Engineer: What are we starting from? I have an insect acylphosphatase as the target and a nanobody as the binder.

Target: MSTKQIFSLDFEVFGKVQGVFFRKHTEKQAKLLGLRGWCMNTSQGTVRGQMEGALDKVNEMKFWLQSKGSPKSRIDKAVFSEMKEIPDYSFNAFTIKH

Starting nanobody: QVKLEESGGGSVQAGGSLRLSCAASGHIRNIYAMGWFRQVPGKEREGVARISSDNSLTWYADSVRDRFTISQDNAKNTVYLQMNSLKLEDTAIYYCTLNSQYYGEVLIIERVWGQGTQVTVSS

Predicted structure:
């Protein structure tokens, strides 16, 4: 019997992150890592979202969000909620909310 | 107050190598990662390489993968960028960056920037 732990984490990324395809690259990276969830632009000029997946993949995504993001983005700060283990996925995919 | 001091920049012929260093000093608390960005005048800064403080994660831009290597000496709070097989398009100001982390009700990761060091690649 195989039991996989699933972790959930909210995030918000600050800097030059709107109008630079950041959400598109975030979606691509999340899908590559097998993560589910969503991201969206905020009225405050940030990108926020939620991700779900294996612990190591969530940690890789956290690191990626601080590394480059999209080609023209600049990430100045990121804020993450406390990581929570969840019993089942809440999402079927990783999507961009508009 | 964290201070980043870059060194090792300079001029080199295409195909050559350079090694950049960046030492962090001051209030060095809870380092999450260190790394490098670069900027060609008139263009946006772009990420080059990054390494997590526990060495478990590295990231490289596609344009430098397999030519550049990031490493660190945690005892010295120093990050290195070994740049091999340098190309004309690698000419830029290279900035050291440090991500500090601290905890409250949420985890906050913030970036600190160095002043930059010039790398010039000539044919």
């Amino acid at each position: 019997m195989s039991t996989k732990q699933i972790f959930s984490l909210d995030f918000e990324v600050f800097g030059k992150v709107q109008g630079v395809f950041f959400r598109k690259h975030t979606e691509k990276q999340a899908k590559l890592l097998g993560l589910r969830g969503w991201c969206m632009n905020t009225s405050q000029g940030t990108v926020r979202g939620q991700m779900e997946g294996a612990l190591d993949k969530v940690n890789e995504m956290k690191f990626w969000l601080q590394s480059k993001g999209s080609p023209k983005s600049r990430i100045d700060k990121a804020v993450f909620s406390e990581m929570k283990e969840i019993p089942d996925y809440s999402f079927n995919a990783f999507t961009i909310k508009h | 107050q964290v201070k980043l001091e870059e060194s090792g920049g300079g001029s080199v012929q295409a195909g050559g190598s350079l090694r950049l260093s960046c030492a962090a000093s001051g209030h060095i608390r809870n380092i999450y990662a260190m790394g490098w960005f670069r900027q060609v005048p008139g263009k946006e800064r772009e990420g080059v390489a990054r390494i997590s403080s526990d060495n478990s994660l590295t990231w490289y831009a596609d344009s430098v993968r397999d030519r550049f290597t990031i490493s660190q000496d945690n005892a010295k709070n120093t990050v290195y960028l070994q740049m091999n097989s340098l190309k004309l398009e690698d000419t830029a100001i290279y900035y050291c960056t440090l991500n500090s982390q601290y905890y409250g009700e949420v985890l906050i990761i913030e970036r600190v920037w160095g002043q930059g060091t010039q790398v010039t690649v000539s044919s």

Analyst: Every structure and binding outcome here is computed, not measured. Numbering runs sequentially along each chain, without an antibody scheme.

The nanobody's CDR3 lies along a target strand, with L107, I109 and R111 making backbone hydrogen bonds to target F80, A78 and D76. Binder Y32 in CDR1 and R50, S52, L57 and W59 in CDR2 gather around F63 on a target helix. Framework E44 forms a salt bridge with target K16.

Engineer: The first round mutates the binder's R50, which rests against target F63 and S67. What does R50->N do?

Analyst: It is expected to help, and this becomes the parent sequence, the best design so far. Asparagine keeps only the S67 contact. A short, neutral side chain may sit more easily by a helix carrying target K68.

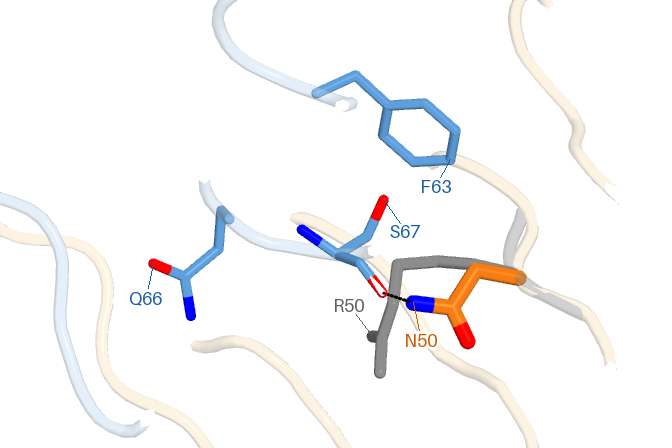
R50->N beside target F63, Q66 and S67, with the old side chain gray, the new one orange and target residues blue. Here and below, any dashes link polar atoms that lie close in one sampled model; the text follows the consensus of the predictions, so the two can differ.

Engineer: In CDR3, N99 touches target Q66. What about N99->Y?

Analyst: That is expected to hurt badly. Tyrosine reaches target Q66 and S67, but binder Y32 loses its hydrogen bond to the backbone of target F63. The ring probably crowds its neighbors.

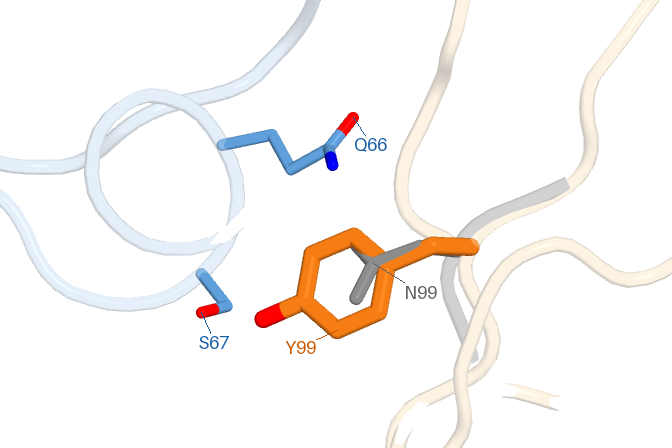
N99->Y with target Q66 and S67.

Engineer: And Y32->L with E110->D? Y32 lies against target F63 and Q66, and CDR3's E110 against target K77.

Analyst: The pair is expected to hurt severely. Aspartate still meets K77, while leucine only grazes Q66 and loses F63, hydrogen bond included. That loss is the likelier cause, though neither mutation is isolated.

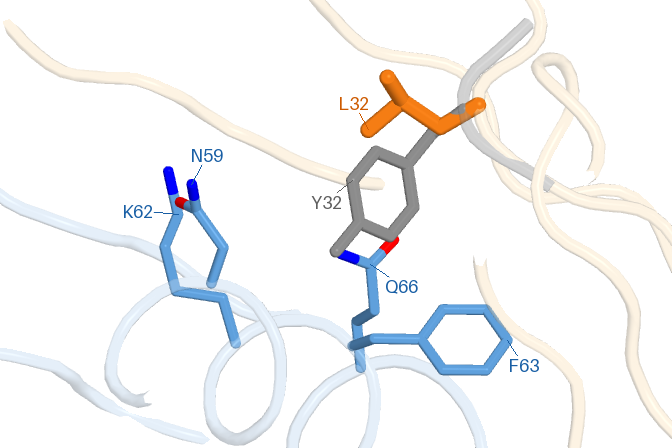
Y32->L with target K62, F63 and Q66.

Engineer: What if Y32->W puts a larger ring by target F63 and Q66?

Analyst: It too is expected to hurt greatly. Tryptophan contacts target K62 instead and lacks the hydrogen bond, suggesting that an aromatic ring alone is insufficient.

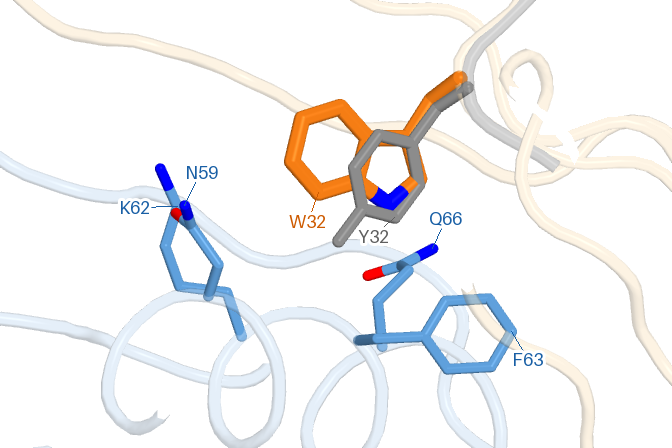
Y32->W with target K62, F63 and Q66.

Engineer: Next come A33->F, W59->E and I109->E. CDR1's A33 brushes target F63, W59 covers target F63, S67 and K68, and I109 sits against target Q66 and F80.

Analyst: Together they are expected to hurt heavily, and no reliable binding pose emerges. Putting charges at two packing positions could be costly, as could the bulk at 33.

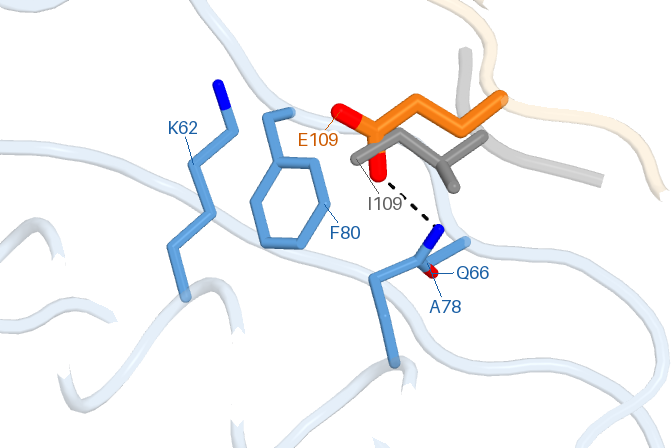
I109->E with target Q66, A78 and F80.

Engineer: In CDR3, V106 touches target V79, and L107 touches target F80. How do V106->Y and L107->R fare?

Analyst: They are expected to hurt. Tyrosine spreads over target V79, F80 and S81, and arginine keeps the backbone bond. However, its positive charge lands near target K62, a plausible source of repulsion.

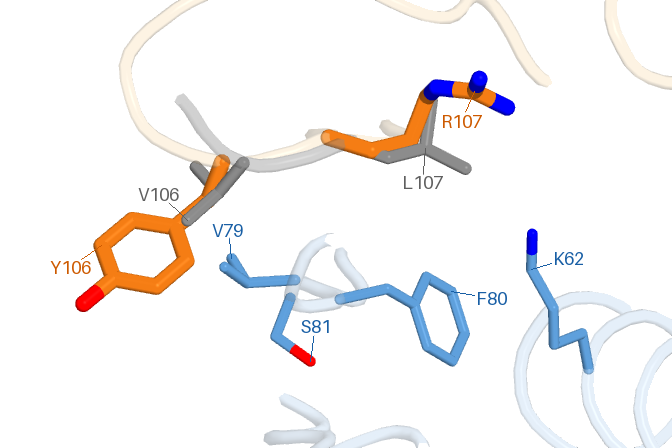
V106->Y and L107->R with target K62, V79, F80 and S81.

Engineer: From the same contacts with target V79 and F80, what about V106->Y with L107->I?

Analyst: This pair is expected to help, and both enter the parent sequence. Tyrosine rests on V79, and isoleucine keeps the backbone bond without packing against F80. Only position 107 differs from the previous round, so isoleucine is favored over arginine, perhaps because it is uncharged. Tyrosine's own contribution is unclear.

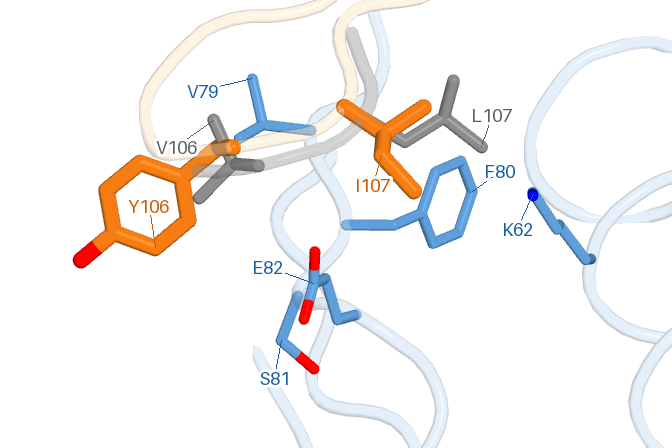
V106->Y and L107->I with target K62, V79 and F80.

Engineer: I107 now holds target F80 through its backbone alone. What does I107->M do?

Analyst: The mutation is expected to hurt. Methionine adds packing against F80, and binder Y106 reaches target S81, so the contacts don't explain it. Isoleucine's branching near the backbone may better support a strand.

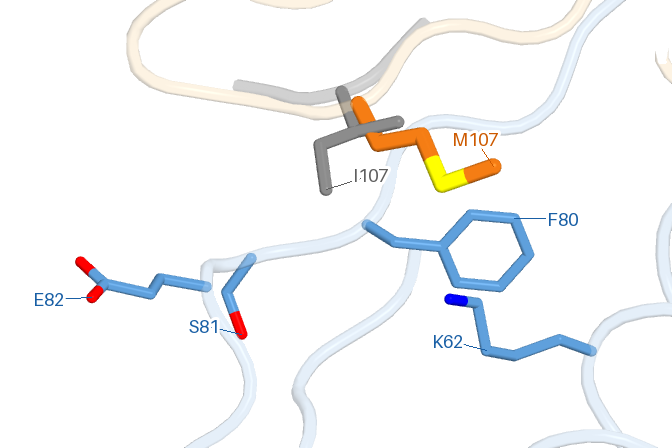
I107->M with target F80, S81 and E82.

Engineer: Consider Y32->R, L57->Y and W59->G. All three old residues touch target F63. L57 also meets target E60, while W59 meets target K68 and hydrogen-bonds to S67.

Analyst: These are expected to hurt badly, leaving no dependable pose. Stripping two rings from around F63 is a likely reason, but the blame cannot be divided.

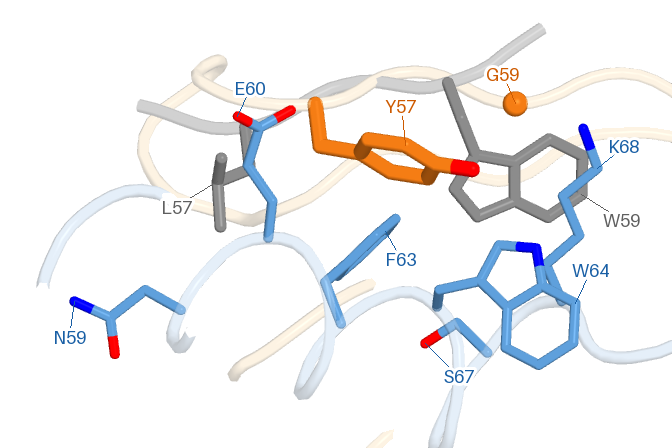
L57->Y and W59->G with target E60, F63, S67 and K68.

Engineer: What about L57->F, Q101->E and I108->V? L57 contacts target E60 and F63. In CDR3, Q101 skims target K62, and I108 lies on target K77 and V79.

Analyst: The set is expected to help, and all three carry forward. Phenylalanine extends its contacts to target N59, glutamate forms a salt bridge with K62, and valine keeps both neighbors. Broader helix coverage and charge pairing could each contribute.

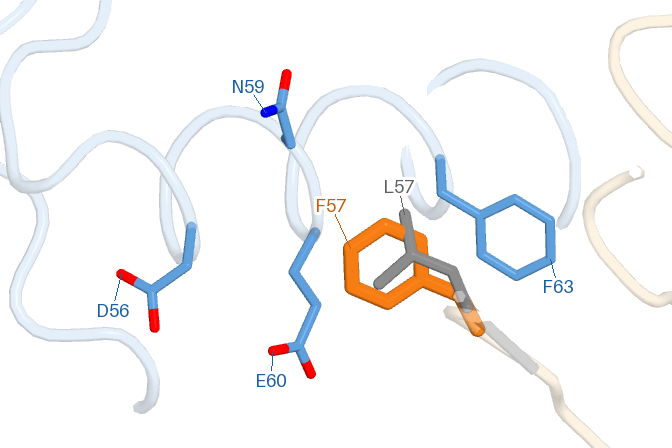
L57->F with target N59, E60 and F63.

Engineer: Now take S52->A, Y106->F and V108->T. S52 touches target F63, Y106 target V79, and V108 target K77 and V79.

Analyst: They are expected to make little difference, so the parent sequence stays. Alanine and phenylalanine keep those contacts, while threonine retains only K77. The hydroxyls at 52 and 106 look dispensable, unless opposing effects cancel.

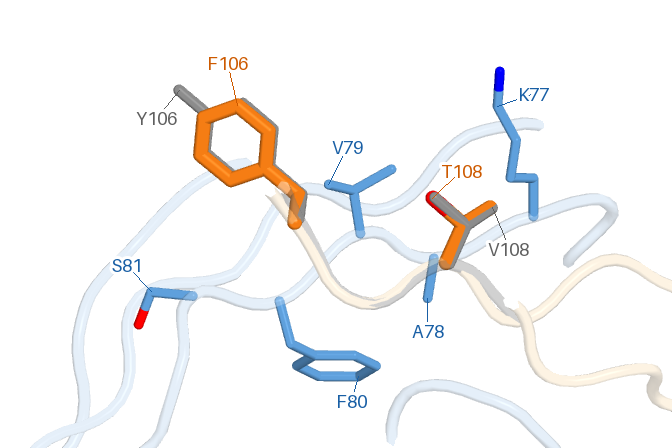
Y106->F and V108->T with target K77 and V79.

Engineer: N99 now hydrogen-bonds to target Q66 as well as resting against it. What does N99->D do?

Analyst: It is expected to help and joins the parent sequence. Aspartate keeps the same Q66 interactions, and the shifts elsewhere give no clear explanation. Its negative charge may suit a helix bearing target K62 and K68.

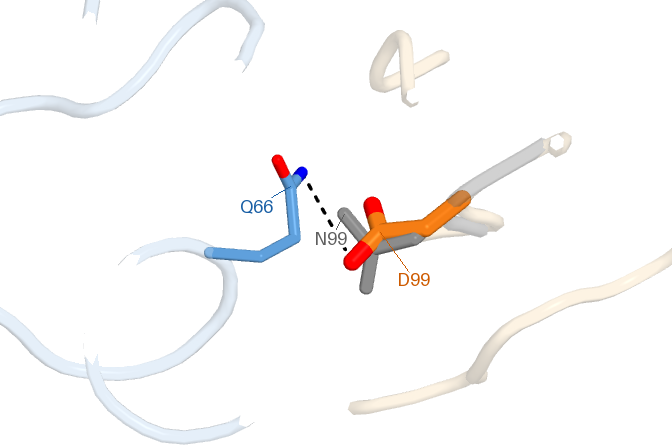
N99->D with target Q66.

Engineer: And S52->F, where serine sits against target F63?

Analyst: That is expected to hurt severely, with no trustworthy pose. Since alanine appears tolerated, the space probably fits only a small side chain.

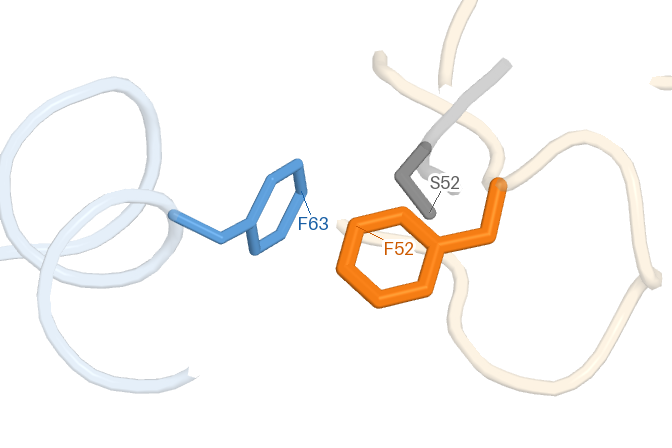
S52->F with target F63.

Engineer: CDR3's Y103 has no lasting target contact. What about Y103->R?

Analyst: Essentially no change is expected, and it is not kept. Arginine forms a salt bridge with target E82 but approaches target K62, which loses its bridge to binder E101. Gain and loss may cancel.

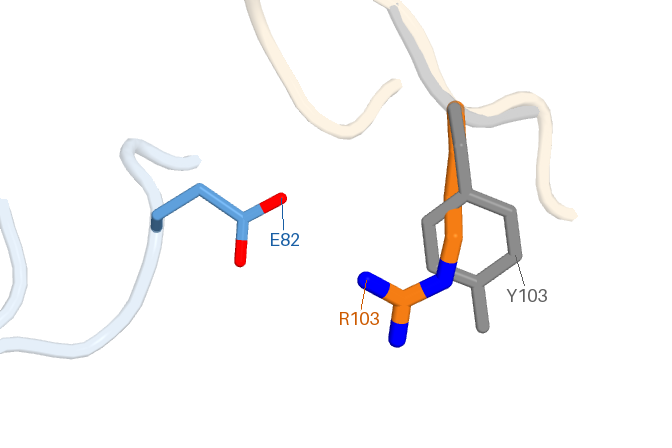
Y103->R with target E82.

Engineer: What about Y32->R alone? Tyrosine currently contacts target K62, F63 and Q66, and hydrogen-bonds to the F63 backbone.

Analyst: It is expected to hurt. Arginine only brushes Q66, and binder D99 loses its hold on that residue. Like leucine and tryptophan, arginine apparently cannot reproduce tyrosine's fit against F63.

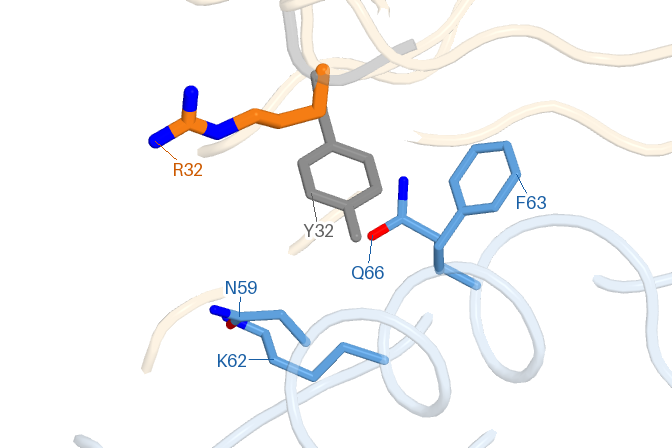
Y32->R with target K62, F63 and Q66.

Engineer: This round combines D54->S and S56->R in CDR2 with Y102->R in CDR3. None of the old residues consistently touches the target.

Analyst: The expected effect is roughly neutral, and the parent sequence stands. Of the three, only R56 reaches the target, grazing N59. These positions probably lie outside the main interface.

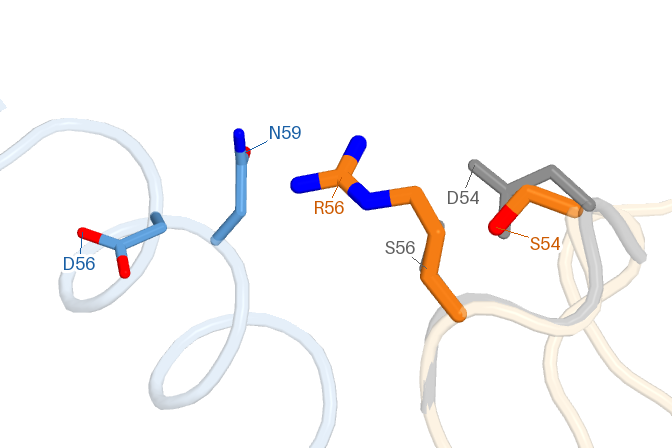
D54->S and S56->R with target D56 and N59.

Engineer: R111 pairs its backbone with target D76, and its side chain hydrogen-bonds to the backbone of target Q66. What does R111->W do?

Analyst: It is expected to hurt greatly, and the pose becomes uncertain. A rigid ring probably cannot replace arginine's long reach to that backbone.

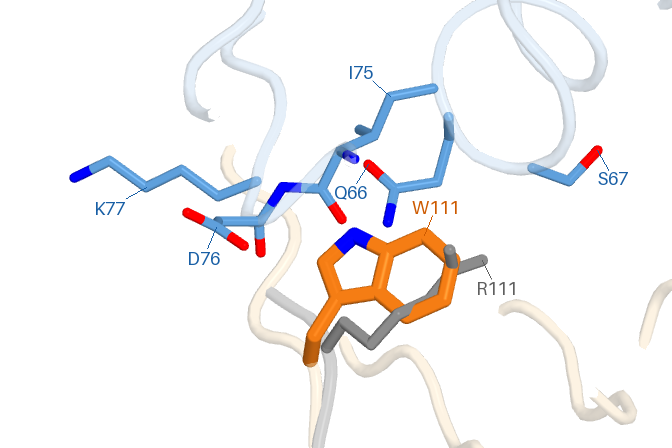
R111->W laid onto the parent sequence's pose, with target Q66, I75 and D76.

Engineer: And A33->E, V108->I and I109->L? A33 lightly touches target F63, V108 meets target V79, and I109 rests against target Q66 and F80.

Analyst: They are expected to hurt heavily, again without a reliable pose. Earlier parent sequences accommodate isoleucine at 108, so suspicion falls on the larger, charged residue at 33 or the altered shape at 109.

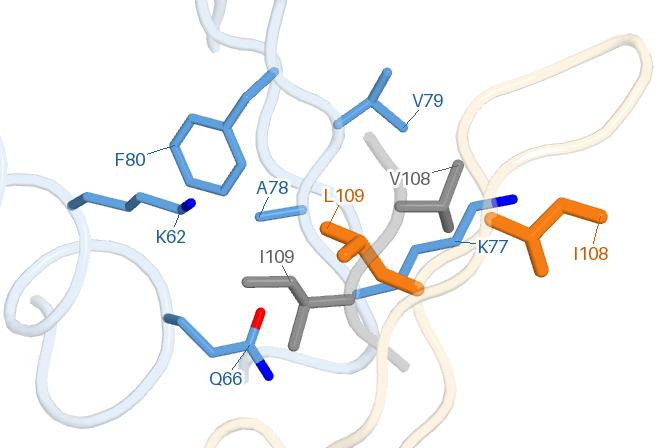
V108->I and I109->L laid onto the parent sequence's pose, with target Q66, V79 and F80.

Engineer: What about R111->Q, at the arginine that bonds to target Q66 and D76?

Analyst: This is expected to hurt badly, and no convincing pose is found. Glutamine can donate hydrogen bonds but is shorter and neutral. Taken with tryptophan, it suggests that arginine's reach, charge or both matter.

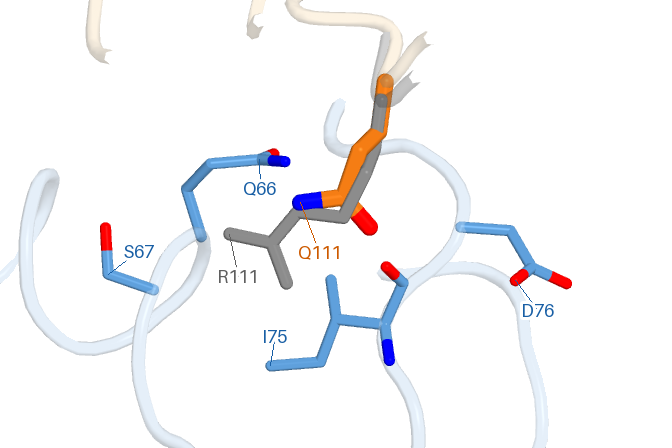
R111->Q with target Q66, I75 and D76.

Engineer: Which design comes out best overall?

Analyst: The one carrying R50->N, L57->F, N99->D, Q101->E, V106->Y, L107->I and I108->V. It is predicted to bind far better than the start, with a confidently modelled interface.

Its sequence: QVKLEESGGGSVQAGGSLRLSCAASGHIRNIYAMGWFRQVPGKEREGVANISSDNSFTWYADSVRDRFTISQDNAKNTVYLQMNSLKLEDTAIYYCTLDSEYYGEYIVIERVWGQGTQVTVSS

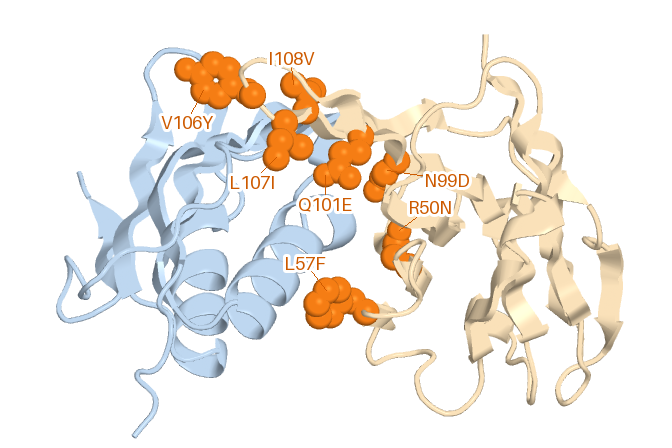
The whole final complex, with the target pale blue, the binder pale orange and side chains that differ from the start as orange spheres.

Engineer: So what does this target want from a binder?

Analyst: The predictions favor holding both the helix and the strand. Around target F63, they favor tyrosine at binder position 32, a small residue at 52, and asparagine over arginine at 50. The best design also has A33 and aromatic residues at 57 and 59, though that evidence comes from combined mutations. Acidic side chains appear to suit this helix, with binder D99 at target Q66 and binder E101 at target K62.

Along the strand, the favored design pairs its backbone through positions 107, 109 and 111. It has isoleucine at 107, retains isoleucine at 109, and keeps arginine at 111 to reach the backbone of target Q66.

The predictions argue against replacing binder Y32 or R111, putting large rings at 52 or 99, or bringing positive charge near target K62. Extra contacts alone do not reliably improve predicted binding.